Mutating a minibinder against a bacterial DUF2829 protein

The target is a bacterial protein containing a DUF2829 domain, and the sequence used here may be just one domain of it. The binder is a helical miniprotein of 94 residues.

Target sequence: MKTYIGTKIIEAEPEKRGEETGFKVRYPDGYVSWSPTQPFEDAYQSTDAMSFGHAVELMKRGERVARKGWNGKGMFIALNFGSHDFGDDPAPELIEGIPSALFNEGDKGTVTRLPSFMMRTASGATLNGWLASQSDMLARDWQLVGE

Starting binder: GEEEVKELIEKTKELIELVKNSKLPKAIRKLAMEKLAVVIELLEDGNVEYGKAYAKAVLQNIYARILFQELFDGVDLSDLKEKVRDVYDFAVNN

Here is the predicted structure of the unmutated complex.
Amino acid sequence: MKTYIGTKIIEAEPEKRGEETGFKVRYPDGYVSWSPTQPFEDAYQSTDAMSFGHAVELMKRGERVARKGWNGKGMFIALNFGSHDFGDDPAPELIEGIPSALFNEGDKGTVTRLPSFMMRTASGATLNGWLASQSDMLARDWQLVGE
Amino acid sequence: GEEEVKELIEKTKELIELVKNSKLPKAIRKLAMEKLAVVIELLEDGNVEYGKAYAKAVLQNIYARILFQELFDGVDLSDLKEKVRDVYDFAVNN
């Protein structure tokens, strides 16, 4: 027997069947099922209080996330997906302040930006290359940030 | 000239519809459509050179998002990717 781990992003709402509490669950393909409360809570975390691993999965899908303790500051983490260079422009003299000639042969002096995490700081600035602390990675208070 | 700008606007509108109906994640579709709408607004306001420069940057970003989703989800976005490239080439060459 081999071990597998998976993640799913679903929508759900409370729904009773007789006296049994549970959830109506809608899957990404539109399929709808019902789950008793305990199995549901064992399988899913709310996007109001989730692990960093689940937050990362949401960021890969373009969502923004924040720690609960960042309350009211406008702070969030997101995946910066980068930028694709189609190769039709001459290389600028500098790429992020570095002579573009150092990128020849590999990137041919292109301006392709690879994906990375970014933070919107409390002051509204952007920090590219945000690094999670150990406490950030082990936290369970990550929240999905809305518009 | 003016006809090329009108054609770029139409191509951008077509791309918005393809993004809307695509298999991209909802948050990515929303952001892409918003950025493309700004391209159209700039071009319609007569801000043509800035609108083309903005379109170029937006399309480079959208293409990177598509590549990420193909790698991450294994989803086939070839038609959308081809349309992004087509609009990009038009904006750069006209």
């Amino acid at each position: 027997m081999k071990t597998y781990i998976g993640t799913k992003i679903i929508e759900a709402e409370p729904e009773k069947r007789g006296e049994e509490t549970g959830f109506k669950v809608r899957y990404p393909d539109g399929y709808v099922s019902w789950s008793p409360t305990q199995p549901f809570e064992d399988a899913y975390q709310s996007t109001d209080a989730m692990s960093f691993g689940h937050a990362v999965e949401l960021m890969k899908r373009g969502e923004r996330v924040a720690r609960k303790g960042w309350n009211g500051k406008g702070m969030f983490i997101a995946l910066n997906f980068g930028s694709h260079d189609f190769g039709d422009d001459p290389a600028p003299e500098l790429i992020e302040g570095i002579p573009s000639a150092l990128f020849n042969e590999g990137d041919k002096g292109t301006v392709t930006r690879l994906p990375s995490f970014m933070m919107r700081t409390a002051s509204g600035a952007t920090l590219n290359g945000w690094l999670a602390s150990q406490s950030d990675m082990l936290a369970r208070d990550w929240q999905l940030v809305g518009e | 000239g003016e006809e090329e700008v009108k054609e770029l606007i139409e191509k951008t509108k077509e791309l918005i519809e393809l993004v809307k109906n695509s298999k991209l994640p909802k948050a990515i579709r929303k952001l892409a459509m918003e950025k493309l709408a700004v391209v159209i607004e700039l071009l319609e306001d007569g801000n043509v050179e800035y609108g083309k420069a903005y379109a170029k940057a937006v399309l480079q970003n959208i293409y990177a998002r598509i590549l990420f989703q193909e790698l991450f989800d294994g989803v086939d976005l070839s038609d959308l990717k081809e349309k992004v490239r087509d609009v990009y080439d038009f904006a750069v060459n006209n």

The site is mostly loop. It includes the target's stretch from Phe81 to Phe86 and the acidic Asp88 and Asp89 just beyond it, along with Leu79 in a strand, Pro115 in another loop, and Lys60 and Arg61 in a helix. The binder lays its third helix across this surface, flanked by contacts from its second and fourth. All structures and binding effects described here come from computation, and none has been measured.

Every mutation is in the binder. Each candidate is built on the best design so far and compared with it, beginning with the starting binder.

1. Q: What does P25L+A27V do, in a loop and the adjoining second helix? A: Predicted binding is greatly reduced, and the pair is dropped. Leu25 rests against the target's Arg61 as proline did, and Val27 reaches the target's Glu63 as well as Gly62. However, the binder's Ile28 loses Gly62, and its Gln69 loses a hydrogen bond to the backbone of the target's Lys60. The bulkier pair may keep this edge from seating closely, though the blame cannot be divided between them.

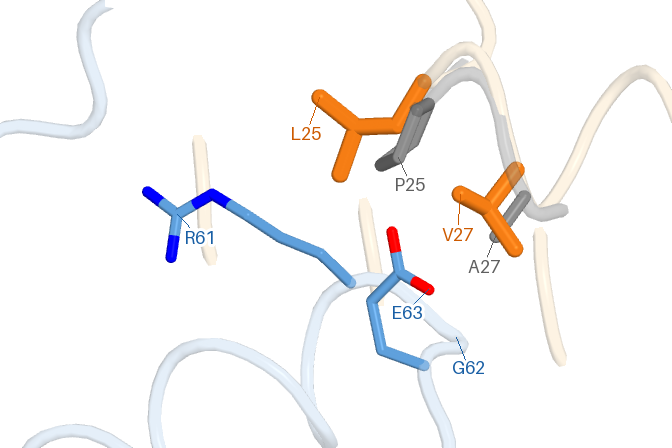
P25L+A27V beside the target's Arg61, Gly62 and Glu63, with old side chains in gray, new ones in orange and target residues in blue. Each close-up shows one of several predicted models, with close polar atoms joined by dashes; some don't hold up in repeat predictions, and the text doesn't count them.

2. Q: How does F68I, in the third helix, fare? A: It ranks far lower and is discarded. The binder's Phe68 lies against the target's Lys60, Leu79, Phe81 and Pro115, whereas isoleucine reaches only Phe81 and Pro115. The binder also loses the salt bridge from its Lys56 to the target's Asp89, and the side-chain packing of its Gln60 against the target's His84. Both residues are hydrophobic, so the likely shortfall is the ring's reach and flat shape.

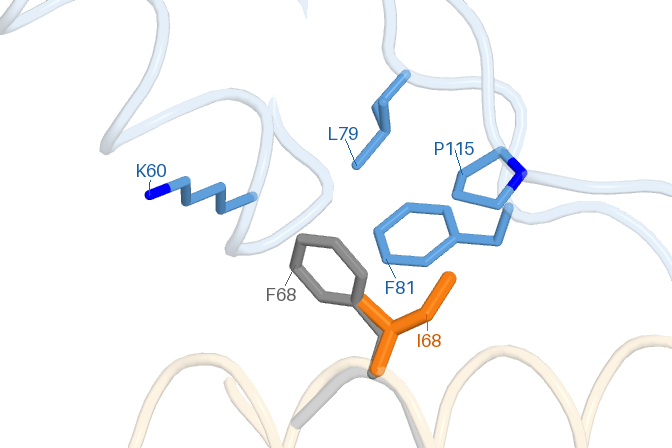
F68I with the target's Lys60, Leu79, Phe81 and Pro115.

3. Q: What follows from L59Q, also in the third helix? A: Predicted affinity falls, so leucine stays. Either side chain only grazes the target's Phe86. The binder's Arg85 gains a salt bridge to the target's Asp88, while its Gln60 stops packing against the target's His84. These contacts do not clearly explain the result, but a polar amide may support the neighboring residues less well than leucine does.

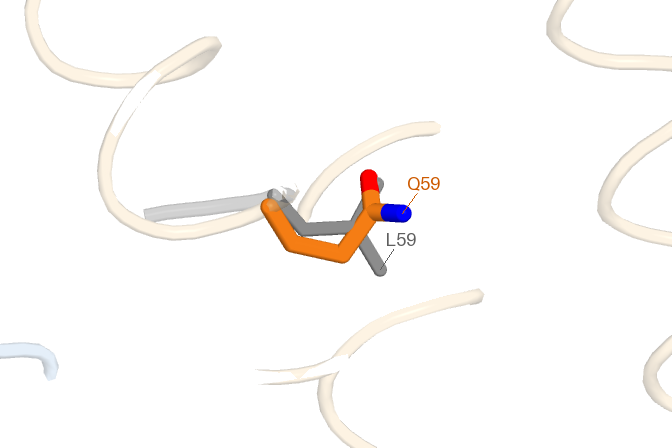
L59Q, with no target residue near enough to be drawn.

4. Q: How does R65I compare? A: It comes out ahead in the prediction and becomes the best design so far. In the third helix, both arginine and isoleucine lie against the target's Phe81, so no new contact accounts for the gain. A compact hydrocarbon side chain plausibly suits that ring better than a long, flexible, charged one. Removing a positive charge may also help at a site that includes the target's Lys60 and Arg61.

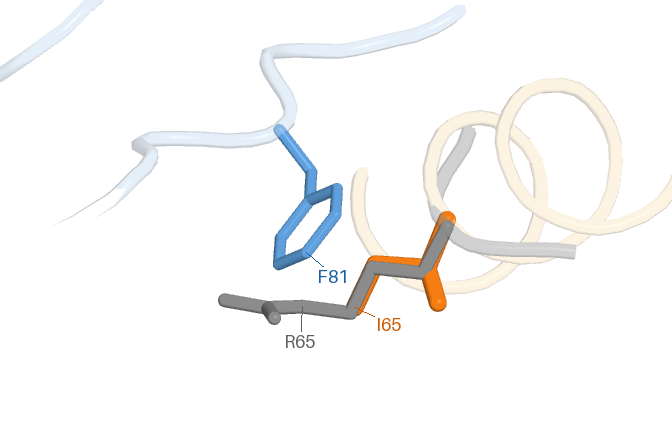
R65I next to the target's Phe81.

5. Q: With Ile65 in place, what is the effect of Y63F? A: Predicted binding is essentially unchanged, and the mutation is not kept. Phenylalanine sits against the target's His84 and Phe86 just as the binder's Tyr63 does. The tyrosine hydroxyl therefore appears to add little on this part of the third helix.

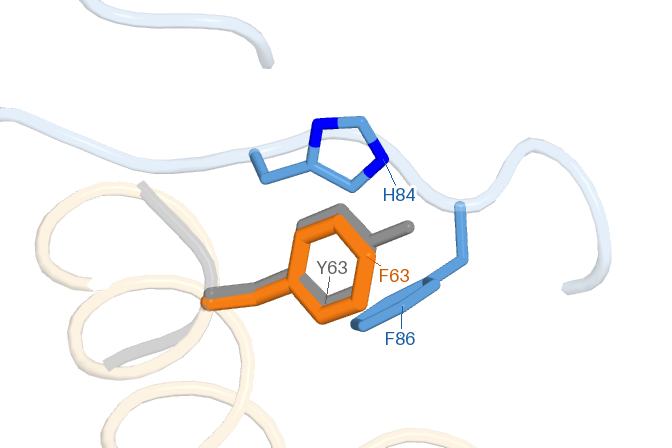
Y63F beside the target's His84 and Phe86.

6. Q: What about the combination Y63F+F68I? A: It is far inferior by the score and is set aside. The binder's Phe63 keeps the target's His84 and Phe86, but Ile68 again fails to reach Lys60 and Leu79. The binder's Gln60 also loses a hydrogen bond to the backbone of His84. Since Y63F alone makes little difference on this same design, F68I is the probable cause.

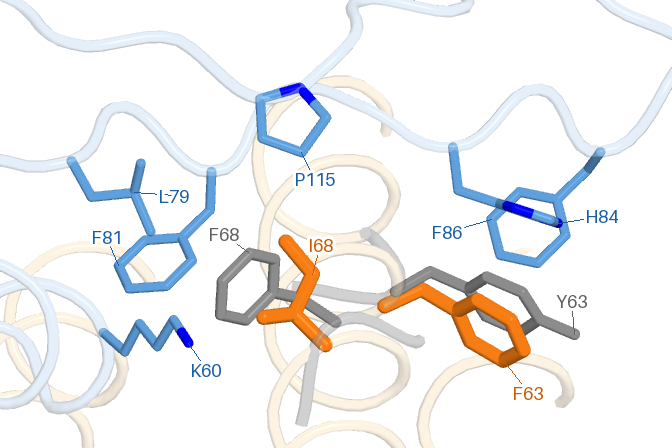
Y63F+F68I with the target's Lys60, Leu79, Phe81, His84, Phe86 and Pro115.

7. Q: What happens with K56M in the third helix? A: The candidate ranks about level, and lysine is retained. Although the binder's Lys56 forms a salt bridge with the target's Asp89 in the starting design, it only brushes that residue in the best design so far. Methionine makes no lasting contact, and the binder's Phe72 slips off the target's Lys60. Neither contact seems to contribute much here.

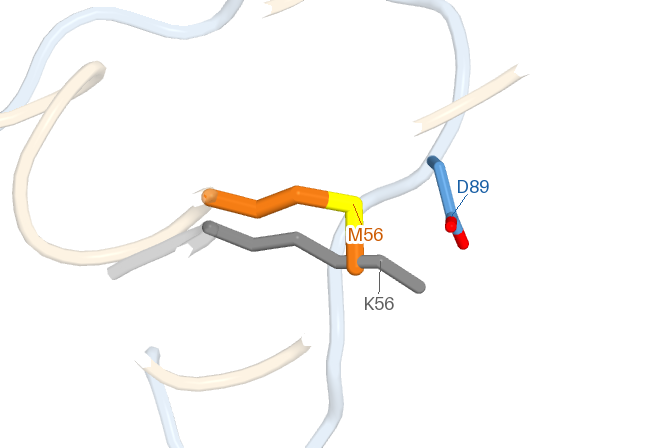
K56M near the target's Asp89.

8. Q: Where does Y63N+D73Y land? A: Predicted affinity holds about steady, and neither mutation is adopted. Asn63 hydrogen-bonds to the backbone of the target's His84 and Asp85 while still touching Phe86. At binder position 73, also in the third helix, tyrosine trades a salt bridge with the target's Arg61 for hydrogen bonds to Glu57 and Arg61 and packing against Lys60 and Arg61. The binder's Val84 gains the target's Phe86, but its Gln60 loses a hydrogen bond to the His84 backbone and its Phe72 leaves Lys60. Gains and losses may cancel, as new hydrogen bonds often just replace ones made with water.

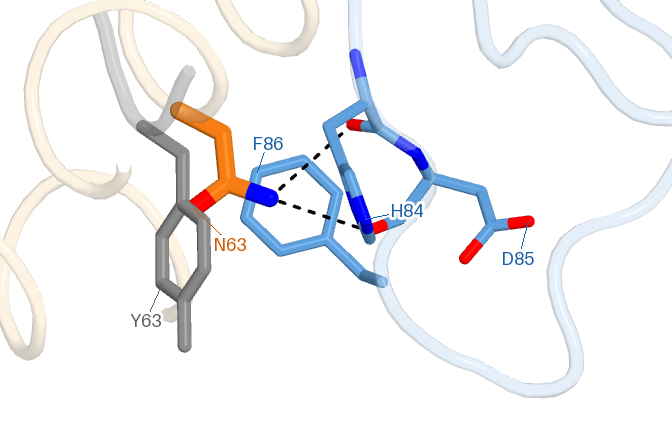
The Y63N mutation with the target's His84, Asp85 and Phe86.

9. Q: What does I65F do? A: Predicted binding is reduced, so Ile65 remains. Phenylalanine meets the target's Phe81 as isoleucine does and gains no other partner, while the binder's Phe72 loses the target's Lys60. Isoleucine now outranks both arginine and phenylalanine, which suggests that this spot favors a side chain that is compact as well as nonpolar.

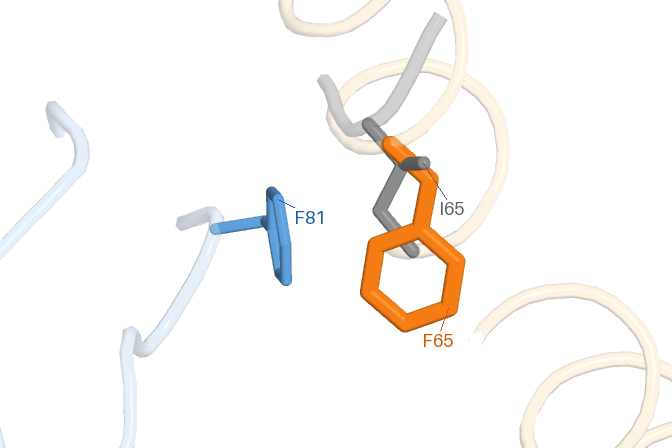
I65F next to the target's Phe81.

10. Q: How does L59F+R85Y, spanning the third and fourth helices, perform? A: It finishes roughly even in the prediction and is not carried forward. Phe59 gives up leucine's glancing contact with the target's Phe86, while Tyr85 lies against that ring as arginine did. The binder's Phe72 again comes away from the target's Lys60. Unless the effects offset each other, position 59 can take another hydrophobic residue and position 85 does not need its charge.

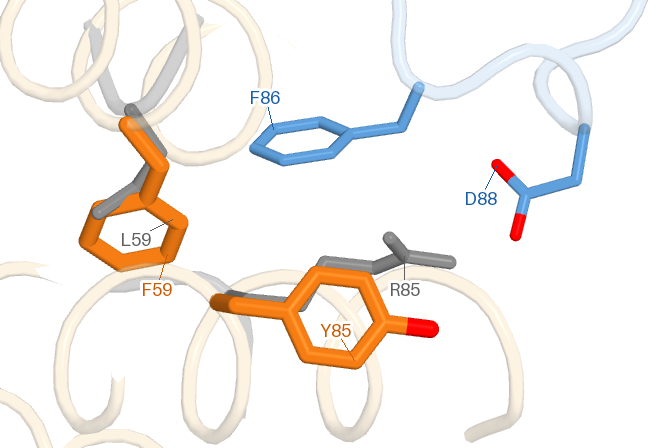
L59F+R85Y with the target's Phe86 and Asp88.

11. Q: What is the result of P25W in the binder's loop? A: It ranks lower, and proline stays. Tryptophan touches the target's Lys60 in addition to Arg61, but the binder's Gln69 loses its hydrogen bond to the Lys60 backbone. That bond also disappears in candidate 1, the other replacement of Pro25. The small, rigid proline may shape the loop and leave room for the bond to form.

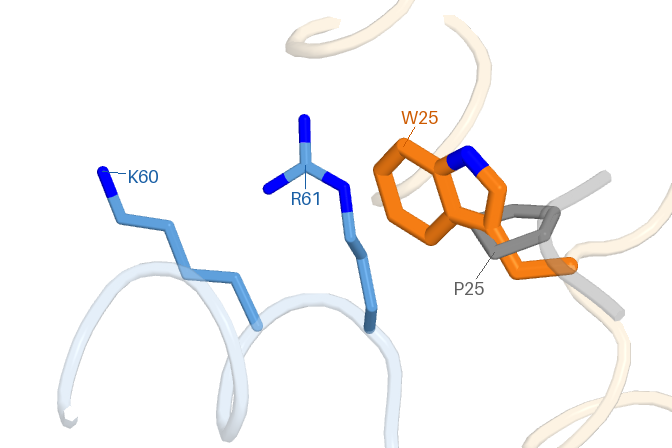
P25W beside the target's Lys60 and Arg61.

12. Q: What comes of A64Y+R85M? A: Predicted affinity falls sharply, and both mutations are dropped. In the third helix, the binder's Ala64 sits against the target's Ser83. Tyrosine spreads over Gly82, Ser83 and His84, and the binder shifts on the target. The binder's Gln60 loses its hydrogen bonds to the His84 backbone, its Tyr63 loses His84 too, and Met85 lacks arginine's contact with the target's Phe86. A large ring in a space that suits alanine probably pries the helix away, although neither mutation is tried alone.

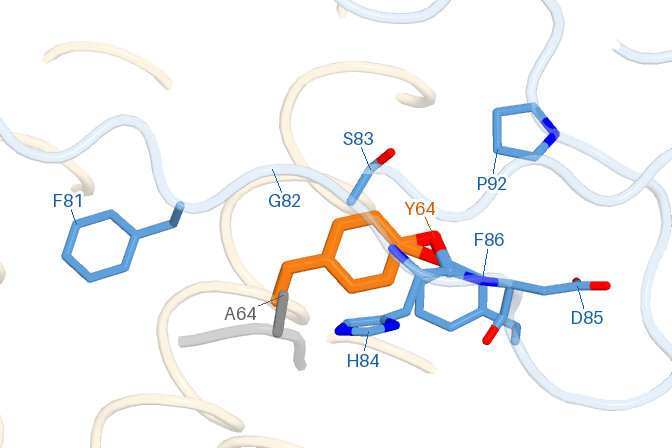
The A64Y mutation along the target's loop from Phe81 to Phe86, with Pro92 also drawn.

13. Q: How does K56Q+F68I turn out? A: It comes out behind in the prediction and is discarded. Gln56 lies against the target's Pro92, where lysine only skimmed Asp89. The binder's Asn61 picks up the target's Glu96, and its Phe72 picks up Leu79. Ile68, however, still misses Lys60 and Leu79. The drop is smaller than in the other F68I candidates, so the new contacts may partly make up for the missing ring.

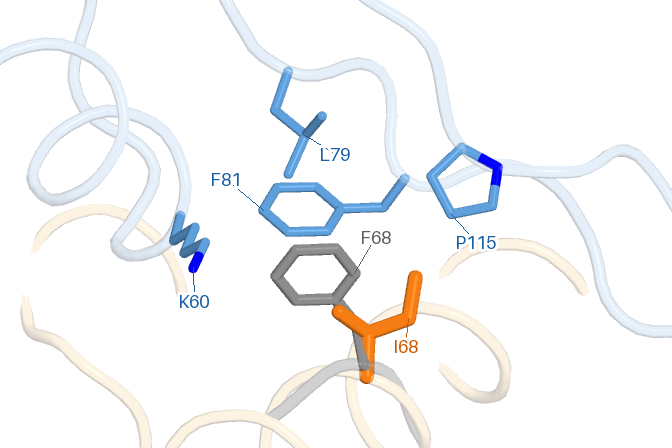
The F68I mutation facing the target's Lys60, Leu79, Phe81 and Pro115.

14. Q: What does I28V+F68H do? A: The pair is inferior by the score and is not kept. In the second helix, the shorter Val28 holds on to the target's Arg61 but loses Gly62 and Phe81. His68 retains only the target's Pro115, giving up Lys60, Leu79 and Phe81. Histidine is aromatic, but smaller and more polar than phenylalanine. Both mutations uncover Phe81, so either or both could be responsible.

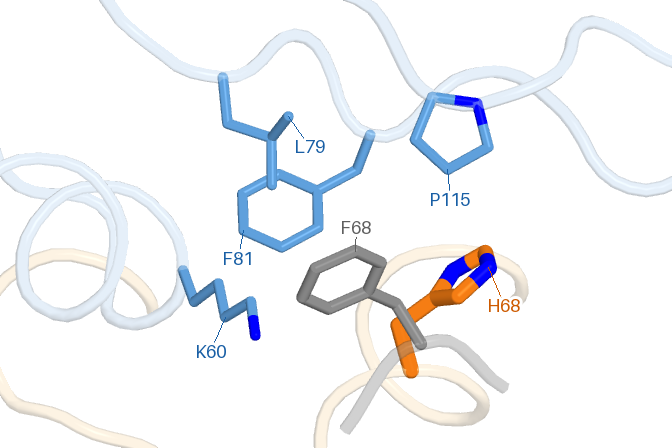
The F68H mutation among the target's Lys60, Leu79, Phe81 and Pro115.

15. Q: What is the effect of Q60S+L67A in the third helix? A: Predicted binding is reduced, and the best design so far stands. Ser60 preserves the hydrogen bonds to the backbone of the target's His84, but loses glutamine's packing against His84 and Phe86. Ala67 no longer reaches His84 as leucine did. New contacts from the binder's Tyr50 and Ala53 to the target's Leu94, and from its Ala57 to Ile95, do not make up the difference. This loop seems to need side-chain cover as well as hydrogen bonds.

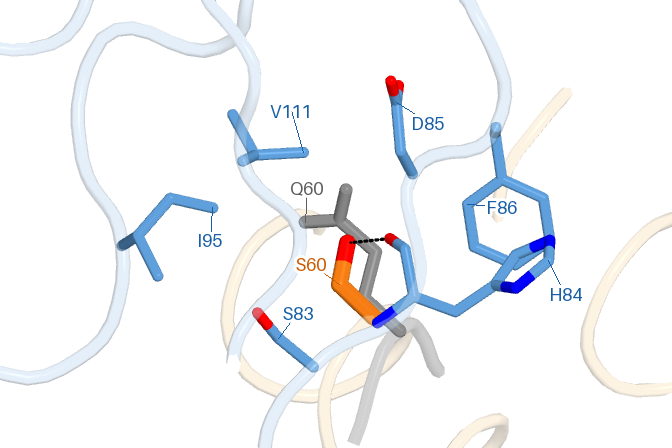
The Q60S mutation with the target's Ser83, His84, Asp85, Phe86, Ile95 and Val111.

16. Q: How does Y63L+F72Y, both in the third helix, compare? A: Predicted affinity rises, and this becomes the best design so far. Leu63 keeps the target's His84 and Phe86, while Tyr72 makes only faint contact with the target's Lys60, which phenylalanine rested against. The binder's Leu59 now settles against Phe86. Its Gln60 gains a hydrogen bond to the target's Asp89 and contact with Val111, giving up a hydrogen bond to the His84 backbone but keeping the one between their main chains. The smaller leucine may let its neighbors fit more closely, but neither mutation can be credited alone.

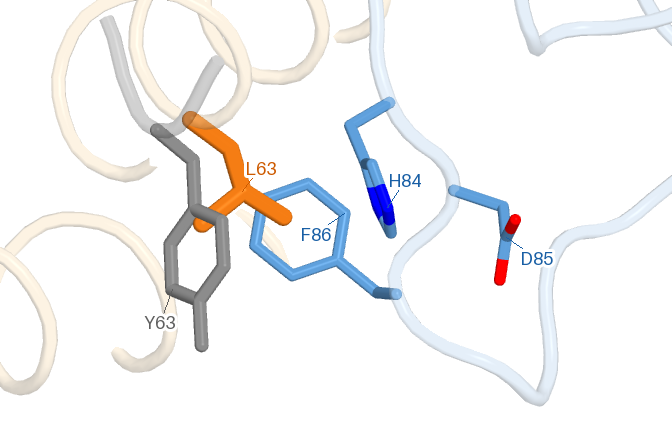
The Y63L mutation beside the target's His84, Asp85 and Phe86.

The best design overall is candidate 16, which carries Y63L+R65I+F72Y. It ranks higher than the starting binder, and its interface is predicted with confidence.

Final binder: GEEEVKELIEKTKELIELVKNSKLPKAIRKLAMEKLAVVIELLEDGNVEYGKAYAKAVLQNILAIILFQELYDGVDLSDLKEKVRDVYDFAVNN

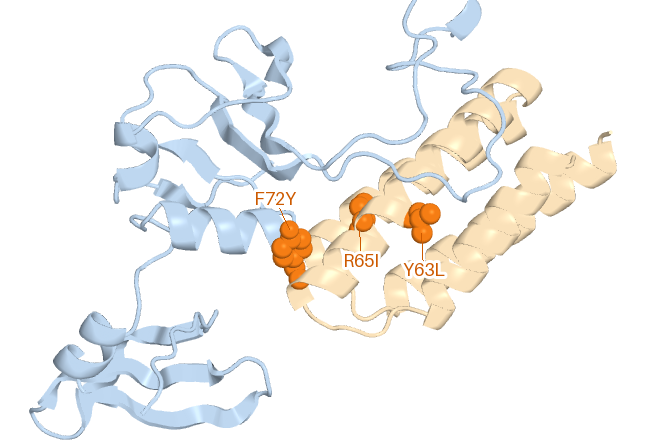
The whole final complex, with the target in pale blue, the binder in pale orange and the side chains that differ from the start as orange spheres.

For this target, the predictions favor a helix that covers the nonpolar surface around the target's Phe81 and fits snugly along its loop to Phe86. The clearest preferences are phenylalanine at binder position 68, spanning the target's Lys60, Leu79, Phe81 and Pro115, and a compact hydrophobic isoleucine at 65, against Phe81. Evidence from paired mutations also favors keeping the binder's Ile28 near Phe81, a small Ala64 against Ser83, and the longer Gln60 and Leu67 against His84.

Binder position 63 accepts several side chains, with leucine there and tyrosine at 72 ranking best as a pair. Position 59 appears to prefer a hydrophobic residue and position 25 proline, while the charges at 56, 73 and 85 look negotiable. The predictions argue against replacing the ring at 68 with isoleucine or histidine, adding bulk at 25, 64 or 65, and shortening the side chains that cover the target's Phe81 and His84. Extra contacts are not expected to help when they cost backbone hydrogen bonds to the target's Lys60 or His84 without improving the fit around them.